# A nanobody against a thioredoxin domain

The starting design was a 120-residue nanobody, set against a thioredoxin domain-containing protein from Thermodesulfobacteriota. Every structure and binding outcome here was estimated by computation, and none was measured.

The target sequence: MFTAIQDMDFRSTVQSLETGVIIFVKKLCPHCKNMLKVLEKFQAIIPGVPVFTVDSEECPNSMDLAGVERVPTVCVVKKGEISAQKNGLMNPREMAAFYEAA

The starting nanobody: QVQLQESGGGLVQPGGSLRLSCAASGSTSNIFSMGWYRQAPGKQREQVATITRDGNTNYADSVKGRFTISRDNAKNTVYLQMNSLKPEDTAVYYCNARYYKDPYEFRRSWGQGTQVTVSS

Predicted starting complex, target first:
Amino acid sequence: MFTAIQDMDFRSTVQSLETGVIIFVKKLCPHCKNMLKVLEKFQAIIPGVPVFTVDSEECPNSMDLAGVERVPTVCVVKKGEISAQKNGLMNPREMAAFYEAA
Amino acid sequence: QVQLQESGGGLVQPGGSLRLSCAASGSTSNIFSMGWYRQAPGKQREQVATITRDGNTNYADSVKGRFTISRDNAKNTVYLQMNSLKPEDTAVYYCNARYYKDPYEFRRSWGQGTQVTVSS
Repeated sequence: MFTAIQDMDFRSTVQSLETGVIIFVKKLCPHCKNMLKVLEKFQAIIPGVPVFTVDSEECPNSMDLAGVERVPTVCVVKKGEISAQKNGLMNPREMAAFYEAA
Repeated sequence: QVQLQESGGGLVQPGGSLRLSCAASGSTSNIFSMGWYRQAPGKQREQVATITRDGNTNYADSVKGRFTISRDNAKNTVYLQMNSLKPEDTAVYYCNARYYKDPYEFRRSWGQGTQVTVSS
């Protein structure tokens, strides 16, 4: 289970990360559940990358700050900034490639 | 889909109060947050206050302690109570709702705006 970011903490959390992955999700979302499992496998492929969740229904300001309008959406954070984002599904190898190219 | 009707704007002296209302109609069960944004002439639209389905609120720093967003459980209506108004609060205030388009995509609806003018 990944750490959930609250709306008021989103900006400071992003700014504090040398590297990380943030996924926007919502309740009752099959694609979100699938992508969460992909991120668990991703962590086995690239150890040491923290992964966080944002509940899009409770975090409207986080959605605005990240420019997110769909779930699931994965954001890669590097050096305190969102360097890339992608919505939809990936397999674990695609996620690892996405992370490395970010 | 979701229509928003704003009311309650007007002219008020500095230090005064106004209460804005925004009634949502249409597919309101899909709404997961509502809020107020404002735009002064020559400036970008900025977030003022938001409220989520679970009742979590967020405010711009410039209005904290003076403005309160609330929701009427029975009417699909949100309110913005604006106290201690300043000339800097002069703007067109827009209601906003966020709702599901489908299980994965979110959309916004905007009201037409209501003018708030704070002037002596």

Residues are numbered sequentially along each chain, with no antibody numbering scheme. The binder's CDR1 and CDR2 lay against the target's Glu57, Glu58 and Pro60. In CDR3, Arg98 and Arg108 paired with the target's Asp64, while the stretch from Tyr100 to Phe106 reached the target's Lys26, Cys29, His31 and the loop from Glu69 to Val71.

Each trial altered the current lead, the best design up to that point, and was compared with it.

## CDR3 and its neighbours

In the first trial, swapping in Arg98Val left a weaker predicted binder. The arginine had rested on the target's Pro60 and formed a salt bridge with Asp64, whereas the short, neutral valine only grazed Pro60. The binder's Tyr37 and Thr52 also lost hydrogen bonds. New contacts from its Arg107 and Arg108 apparently could not compensate, and the starting design stayed.

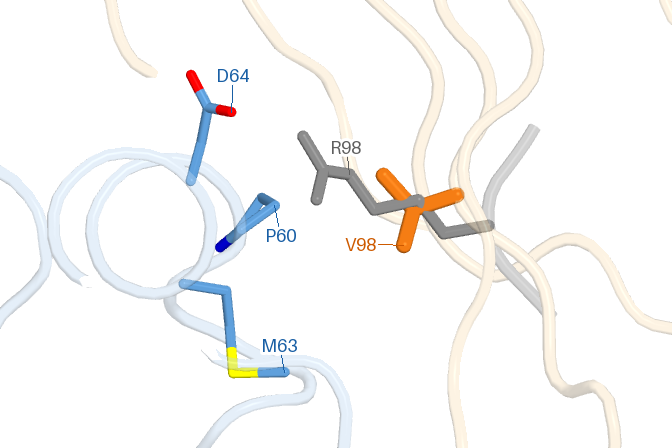
Arg98Val beside the target's Pro60, Met63 and Asp64, with the old side chain gray, the new one orange and target residues blue. These views use one predicted model apiece and draw its polar contacts as dashes; only those that persist from model to model count as bonds in the text.

When the binder took on Tyr104Lys, the result was a large predicted loss of binding. This CDR3 tyrosine had packed against the target's Cys29, His31 and Val71, with a backbone hydrogen bond to Val71. The variant could not be placed reliably on the target. A flexible, charged chain was probably a poor replacement for a broad ring.

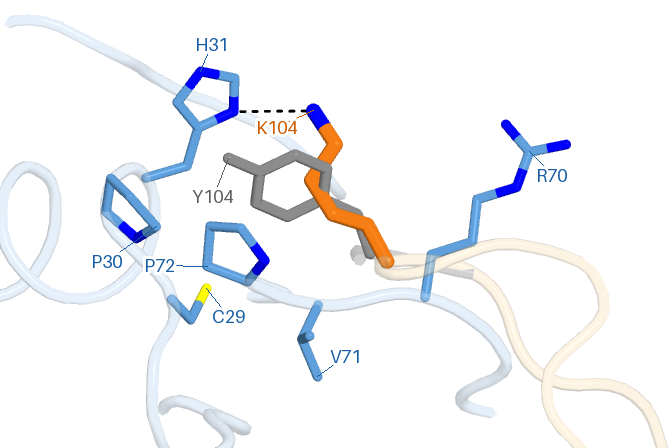
Tyr104Lys with the target's Cys29, His31 and Val71.

As for Asn56Asp with Tyr104Leu, that design was expected to bind far more loosely. No dependable complex emerged, so the reasons are conjecture. In CDR2, aspartate put a negative charge where asparagine had hydrogen-bonded to the target's Glu58, while leucine removed the ring at 104. Either could have hurt.

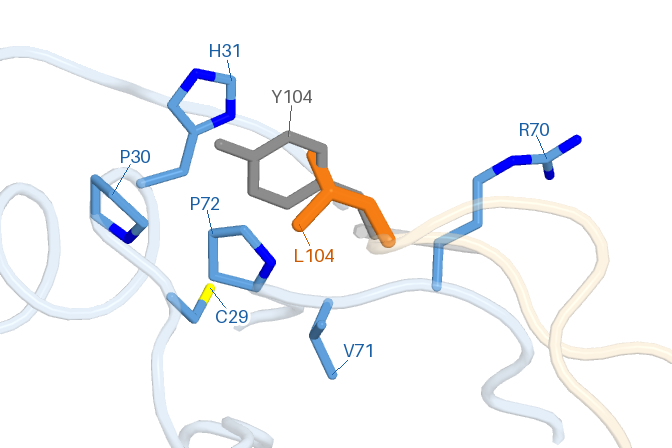
Tyr104Leu with the target's Cys29, His31 and Val71.

Swapping in Tyr104His and Phe106Trp gave a weaker binder in the model. Histidine kept the backbone bond to the target's Val71 and hydrogen-bonded to His31, but no longer packed on Cys29. Tryptophan, like phenylalanine, lay against the target's Met63 and Glu69, and it added hydrogen bonds to the backbone there. The binder's Pro103 lost its backbone bond to the target's Lys26. The extra polar contacts evidently did not make up for what was lost.

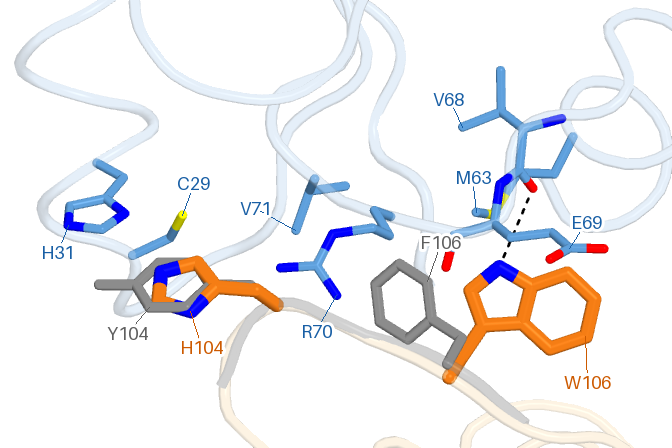
Tyr104His and Phe106Trp among the target's Cys29, His31, Met63, Glu69 and Val71.

With Asp54Arg and Tyr104His, the result was a computed loss of binding. The CDR2 aspartate had sat near the target's like-charged Glu58, so reversing the charge might sound helpful. But the nanobody docked differently, with Arg54 against the target's Asp64 and His104 bonded to the backbone of its Asn87. That left the charge reversal untested in the original arrangement.

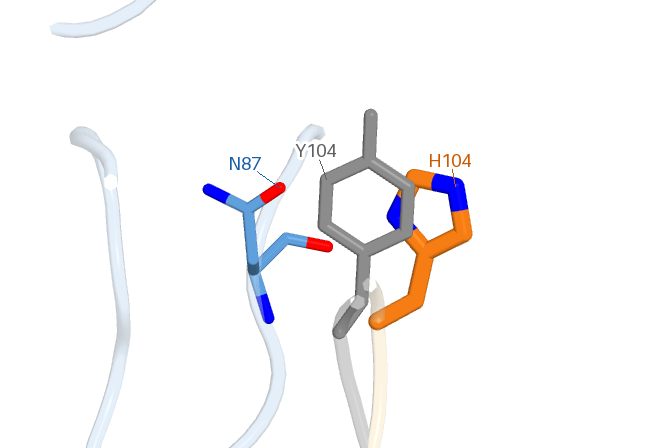
Tyr104His near the target's Asn87, with the old binder laid onto the new pose.

## CDR1 and the target's Glu57

The Phe32Met variant was predicted to bind more tightly. Methionine packed on the target's Glu57 just as phenylalanine had, and the binder's Arg53 actually lost its salt bridge to that glutamate. The contacts did not explain the gain. This design became the current lead.

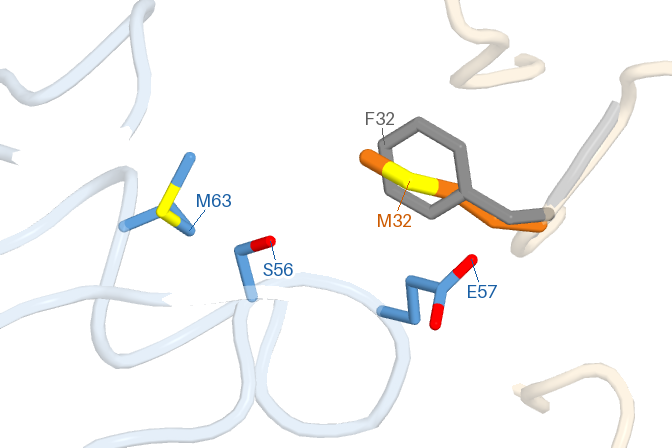
Phe32Met beside the target's Ser56, Glu57 and Met63.

## The surface from Glu57 to Val71 on the target

Swapping in Phe106Arg produced a weaker predicted binder. Arginine kept the packing on the target's Met63 and Glu69 and the backbone bond to Glu69, and added salt bridges to Asp64 and Glu69. However, it gave up the target's Val68, while the binder's Ser33 came off the target's Pro60 and its Tyr37 lost the bond to Asp64. In this setting, those losses may have outweighed the good charge match.

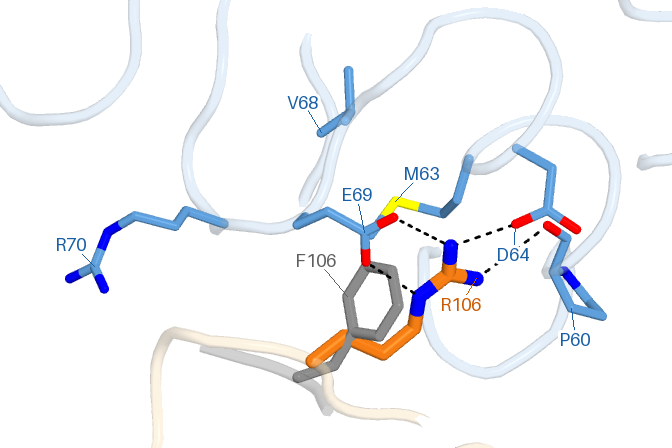
Phe106Arg with the target's Pro60, Met63, Asp64, Val68 and Glu69.

When the binder took on Tyr100Trp and Tyr104Asn, predicted binding fell sharply. Tryptophan kept the packing on the target's Lys26 and Glu57, extended it to Ser56 and Val71, and hydrogen-bonded to Glu57 instead of Ser56. Asparagine held the backbone of Val71 but left Cys29 and His31 uncovered. That lost packing was the likelier culprit, though the trial did not separate the substitutions.

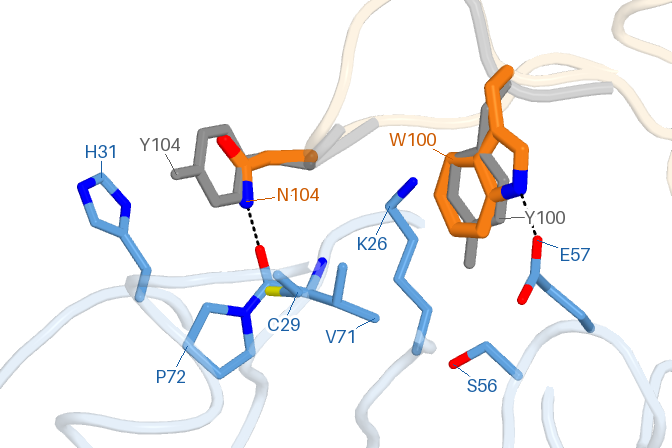
Tyr100Trp and Tyr104Asn with the target's Lys26, Cys29, His31, Glu57 and Val71.

As for Thr50Val, Asn58Gly and Phe106Trp together, the design was expected to bind much more loosely. In the binder's CDR2, Thr50 had rested on the target's Pro60, and Asn58 had only brushed Asp7, Met8 and Asn61. The variant had no trustworthy docked structure, so a lost hydroxyl, a more flexible backbone and a bulkier ring at 106 all remained suspects.

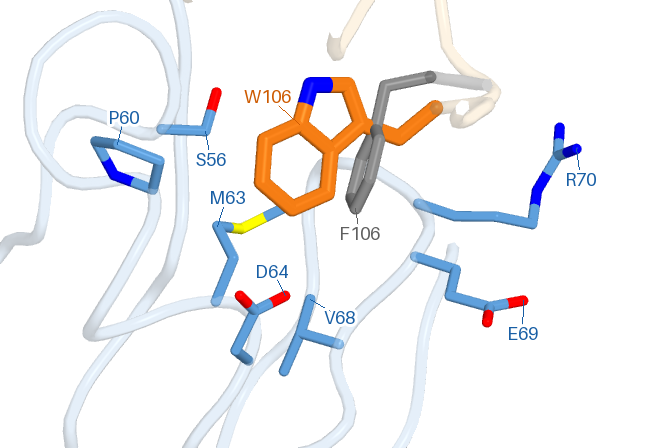
Phe106Trp with the target's Met63, Val68 and Glu69.

## CDR2 and the target's Glu58

Swapping in Asn56Val weakened the modelled binding. The asparagine had hydrogen-bonded to the target's Glu58, which a valine side chain cannot do, and valine found no lasting contact. The binder's Thr52 and Asp54 lost their bonds to Glu58 too, suggesting that Asn56 helped organize a small polar network.

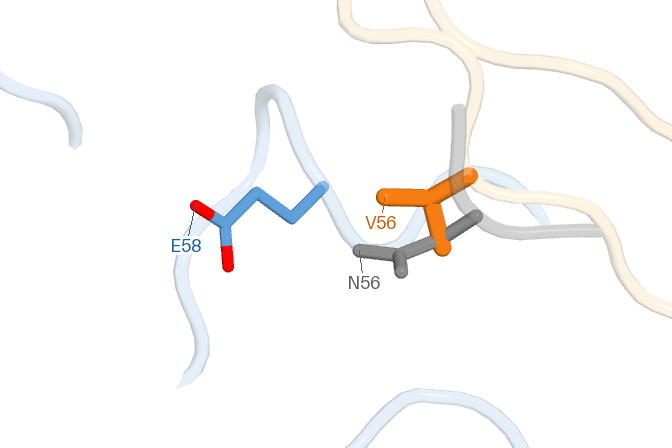
Asn56Val beside the target's Glu58.

With Asp54Asn, the result was essentially no change in predicted binding. Asparagine removed the like charge next to the target's Glu58, while still packing on it and hydrogen-bonding to it. The repulsion had apparently cost little, and the current lead kept its aspartate.

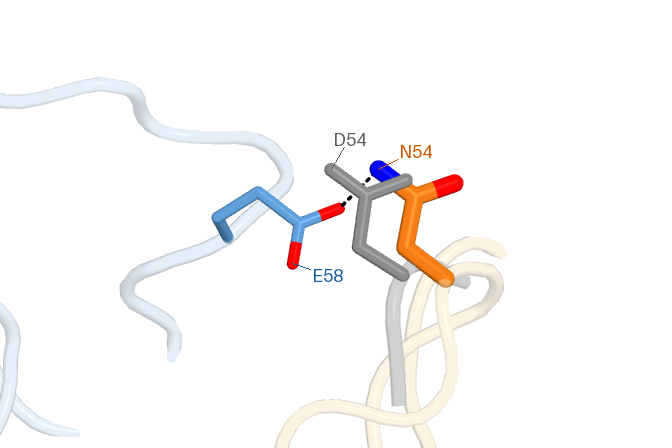
Asp54Asn beside the target's Glu58.

## Across the CDR loops

The design combining Met32Phe, Tyr100Trp and Phe106Arg was predicted to bind far more tightly, and it became the current lead. The restored phenylalanine packed on the target's Glu57 and Pro60. Trp100 spread across the target's Lys26, Ser56, Glu57, Met63 and Val71 and hydrogen-bonded to Glu57, while Arg106 bridged to Asp64 and Glu69. The binder's Arg53 regained its salt bridge and its Arg98 bonded to the target's Asn61, although its Tyr37, Thr52 and Asp54 lost hydrogen bonds.

Arg106 had fared worse alone, and Trp100 had previously come with the loss of Tyr104. Broad packing and matched charges may have worked together here, but no single substitution could take the credit.

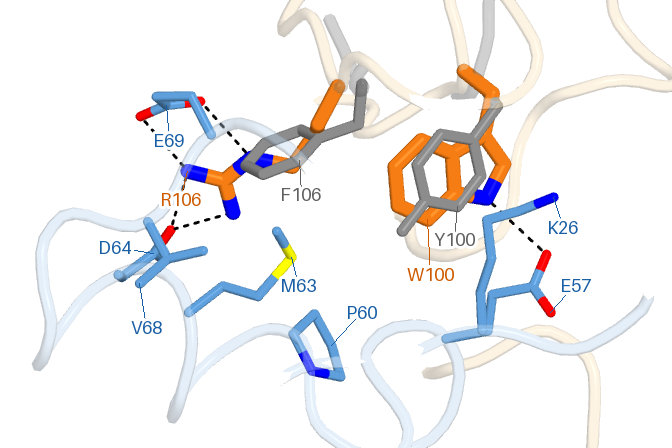
Tyr100Trp and Phe106Arg with the target's Lys26, Glu57, Met63, Asp64 and Glu69.

Swapping in Arg106Pro left a much weaker predicted binder. Proline still touched the target's Glu69, but the salt bridges and the packing on Met63 disappeared. Lacking an amide hydrogen, proline also cannot donate a backbone hydrogen bond, and the one to Glu69 was gone. Phenylalanine, tryptophan and arginine had all made that bond in earlier models, so its loss probably mattered alongside the loss of charge.

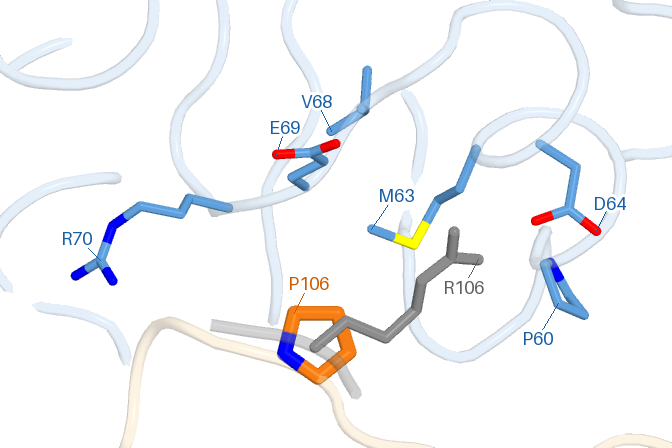
Arg106Pro with the target's Met63, Asp64 and Glu69.

When the binder took on Trp100Asn, Tyr104Asp and Arg106Trp, the computed loss of binding was large. The nanobody shifted on the target. Asn100 scarcely reached the target's Lys26 and Glu57, and Asp104 made only a hydrogen bond to His31. Trp106 packed widely, but without arginine's salt bridges or backbone bond. Much of the CDR3 grip had changed at once, so blame could not be divided.

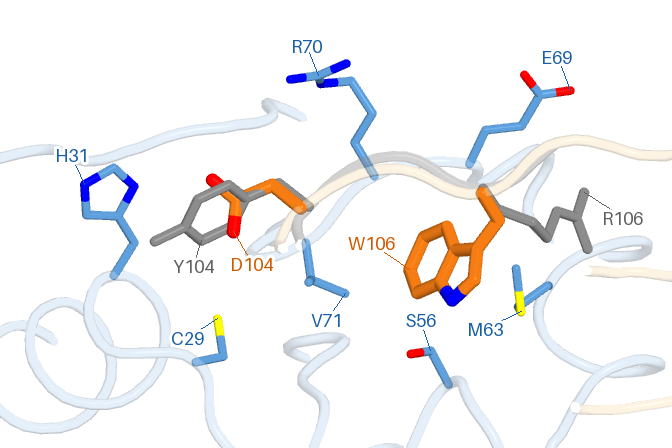
Tyr104Asp and Arg106Trp with the target's Cys29, His31, Met63, Glu69 and Val71.

As for Asp54Gly with Arg108Lys, the design was expected to bind more tightly, and it became the current lead. Glycine removed the negative charge near the target's Glu58 and hardly touched it. At the end of CDR3, lysine kept the salt bridge to the target's Asp64 but dropped the one to Glu69. Relief of repulsion might have helped, but Asp54Asn had earlier made no difference, so the gain had no clear explanation.

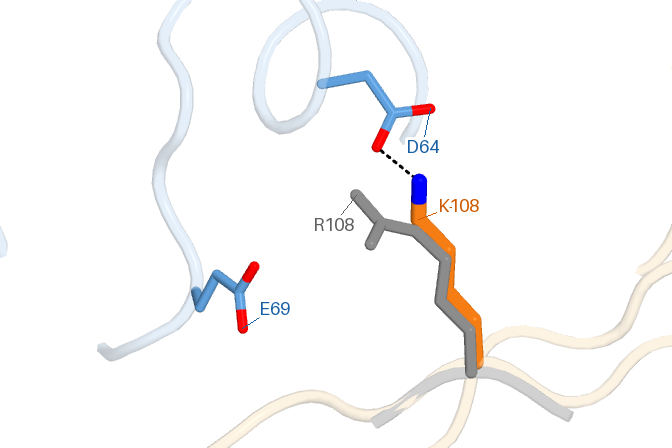
Arg108Lys with the target's Asp64 and Glu69.

Swapping in Thr52Ser, Gly54Leu and Tyr104Phe gave a far weaker predicted binder, with no credible docked arrangement. Thr52 had hydrogen-bonded to the target's Glu58 and packed on it and Pro60, and serine lacks its methyl group. Leucine added bulk beside Glu58, while phenylalanine removed the hydroxyl at 104. The trial could not show whether that ring alone would have sufficed.

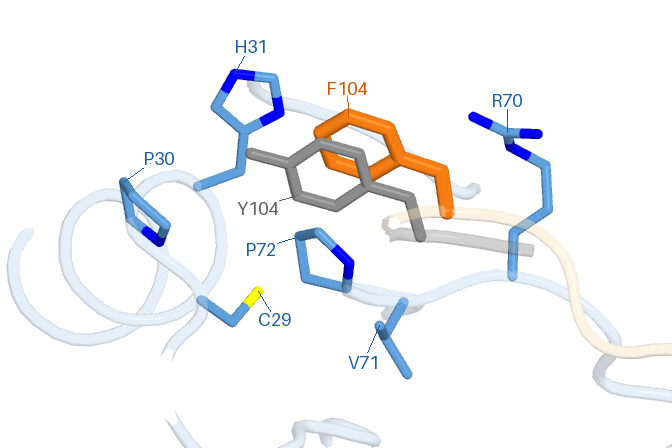
Tyr104Phe with the target's Cys29, His31 and Val71, the variant laid onto the earlier design's pose.

With Arg53Asn, predicted binding was about unchanged. In the current lead, this CDR2 arginine only skimmed the target's Glu57, and asparagine made no consistent contact. There was apparently little to lose, and the arginine stayed.

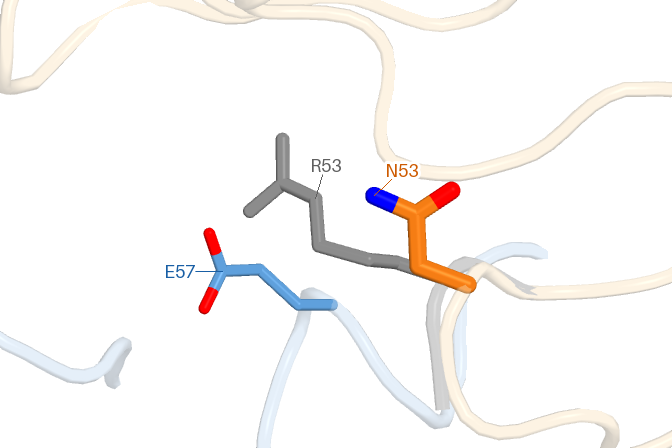
Arg53Asn near the target's Glu57.

## The whole interface

The best design overall carried Asp54Gly, Tyr100Trp, Phe106Arg and Arg108Lys, with position 32 back at phenylalanine. It was predicted to bind far better than the start, through a confidently modelled interface.

Its sequence: QVQLQESGGGLVQPGGSLRLSCAASGSTSNIFSMGWYRQAPGKQREQVATITRGGNTNYADSVKGRFTISRDNAKNTVYLQMNSLKPEDTAVYYCNARYWKDPYERRKSWGQGTQVTVSS

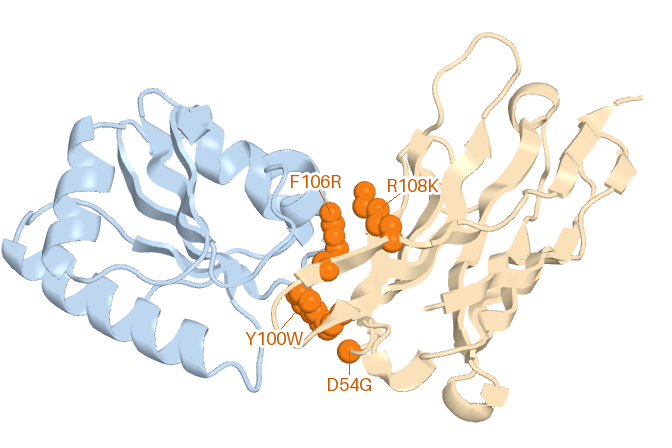
The whole final complex, with the target pale blue, the binder pale orange and side chains that differ from the start as orange spheres.

Against this target, the predictions favored an interface carried mainly by CDR3. They favored tyrosine at binder position 104, over the target's Cys29 and His31. Every design that replaced it fared worse, although only lysine was tried alone. They favored tryptophan at 100 with arginine at 106, alongside Phe32, as a combination, and they kept the backbone bonds from binder positions 104 and 106 to the target's Val71 and Glu69.

The target's acidic Asp64 and Glu69 were best met by positive side chains, here Arg98, Arg106 and Lys108, while the binder's Glu105 paired with the target's Arg70 throughout from start to finish of the search. Near the target's Glu58, the predictions favored keeping polar Thr52 and Asn56, and tolerated asparagine at 53 and asparagine or glycine at 54. They argued against valine at 98 or 56, proline at 106, and giving up the tyrosine at 104, even for new hydrogen bonds.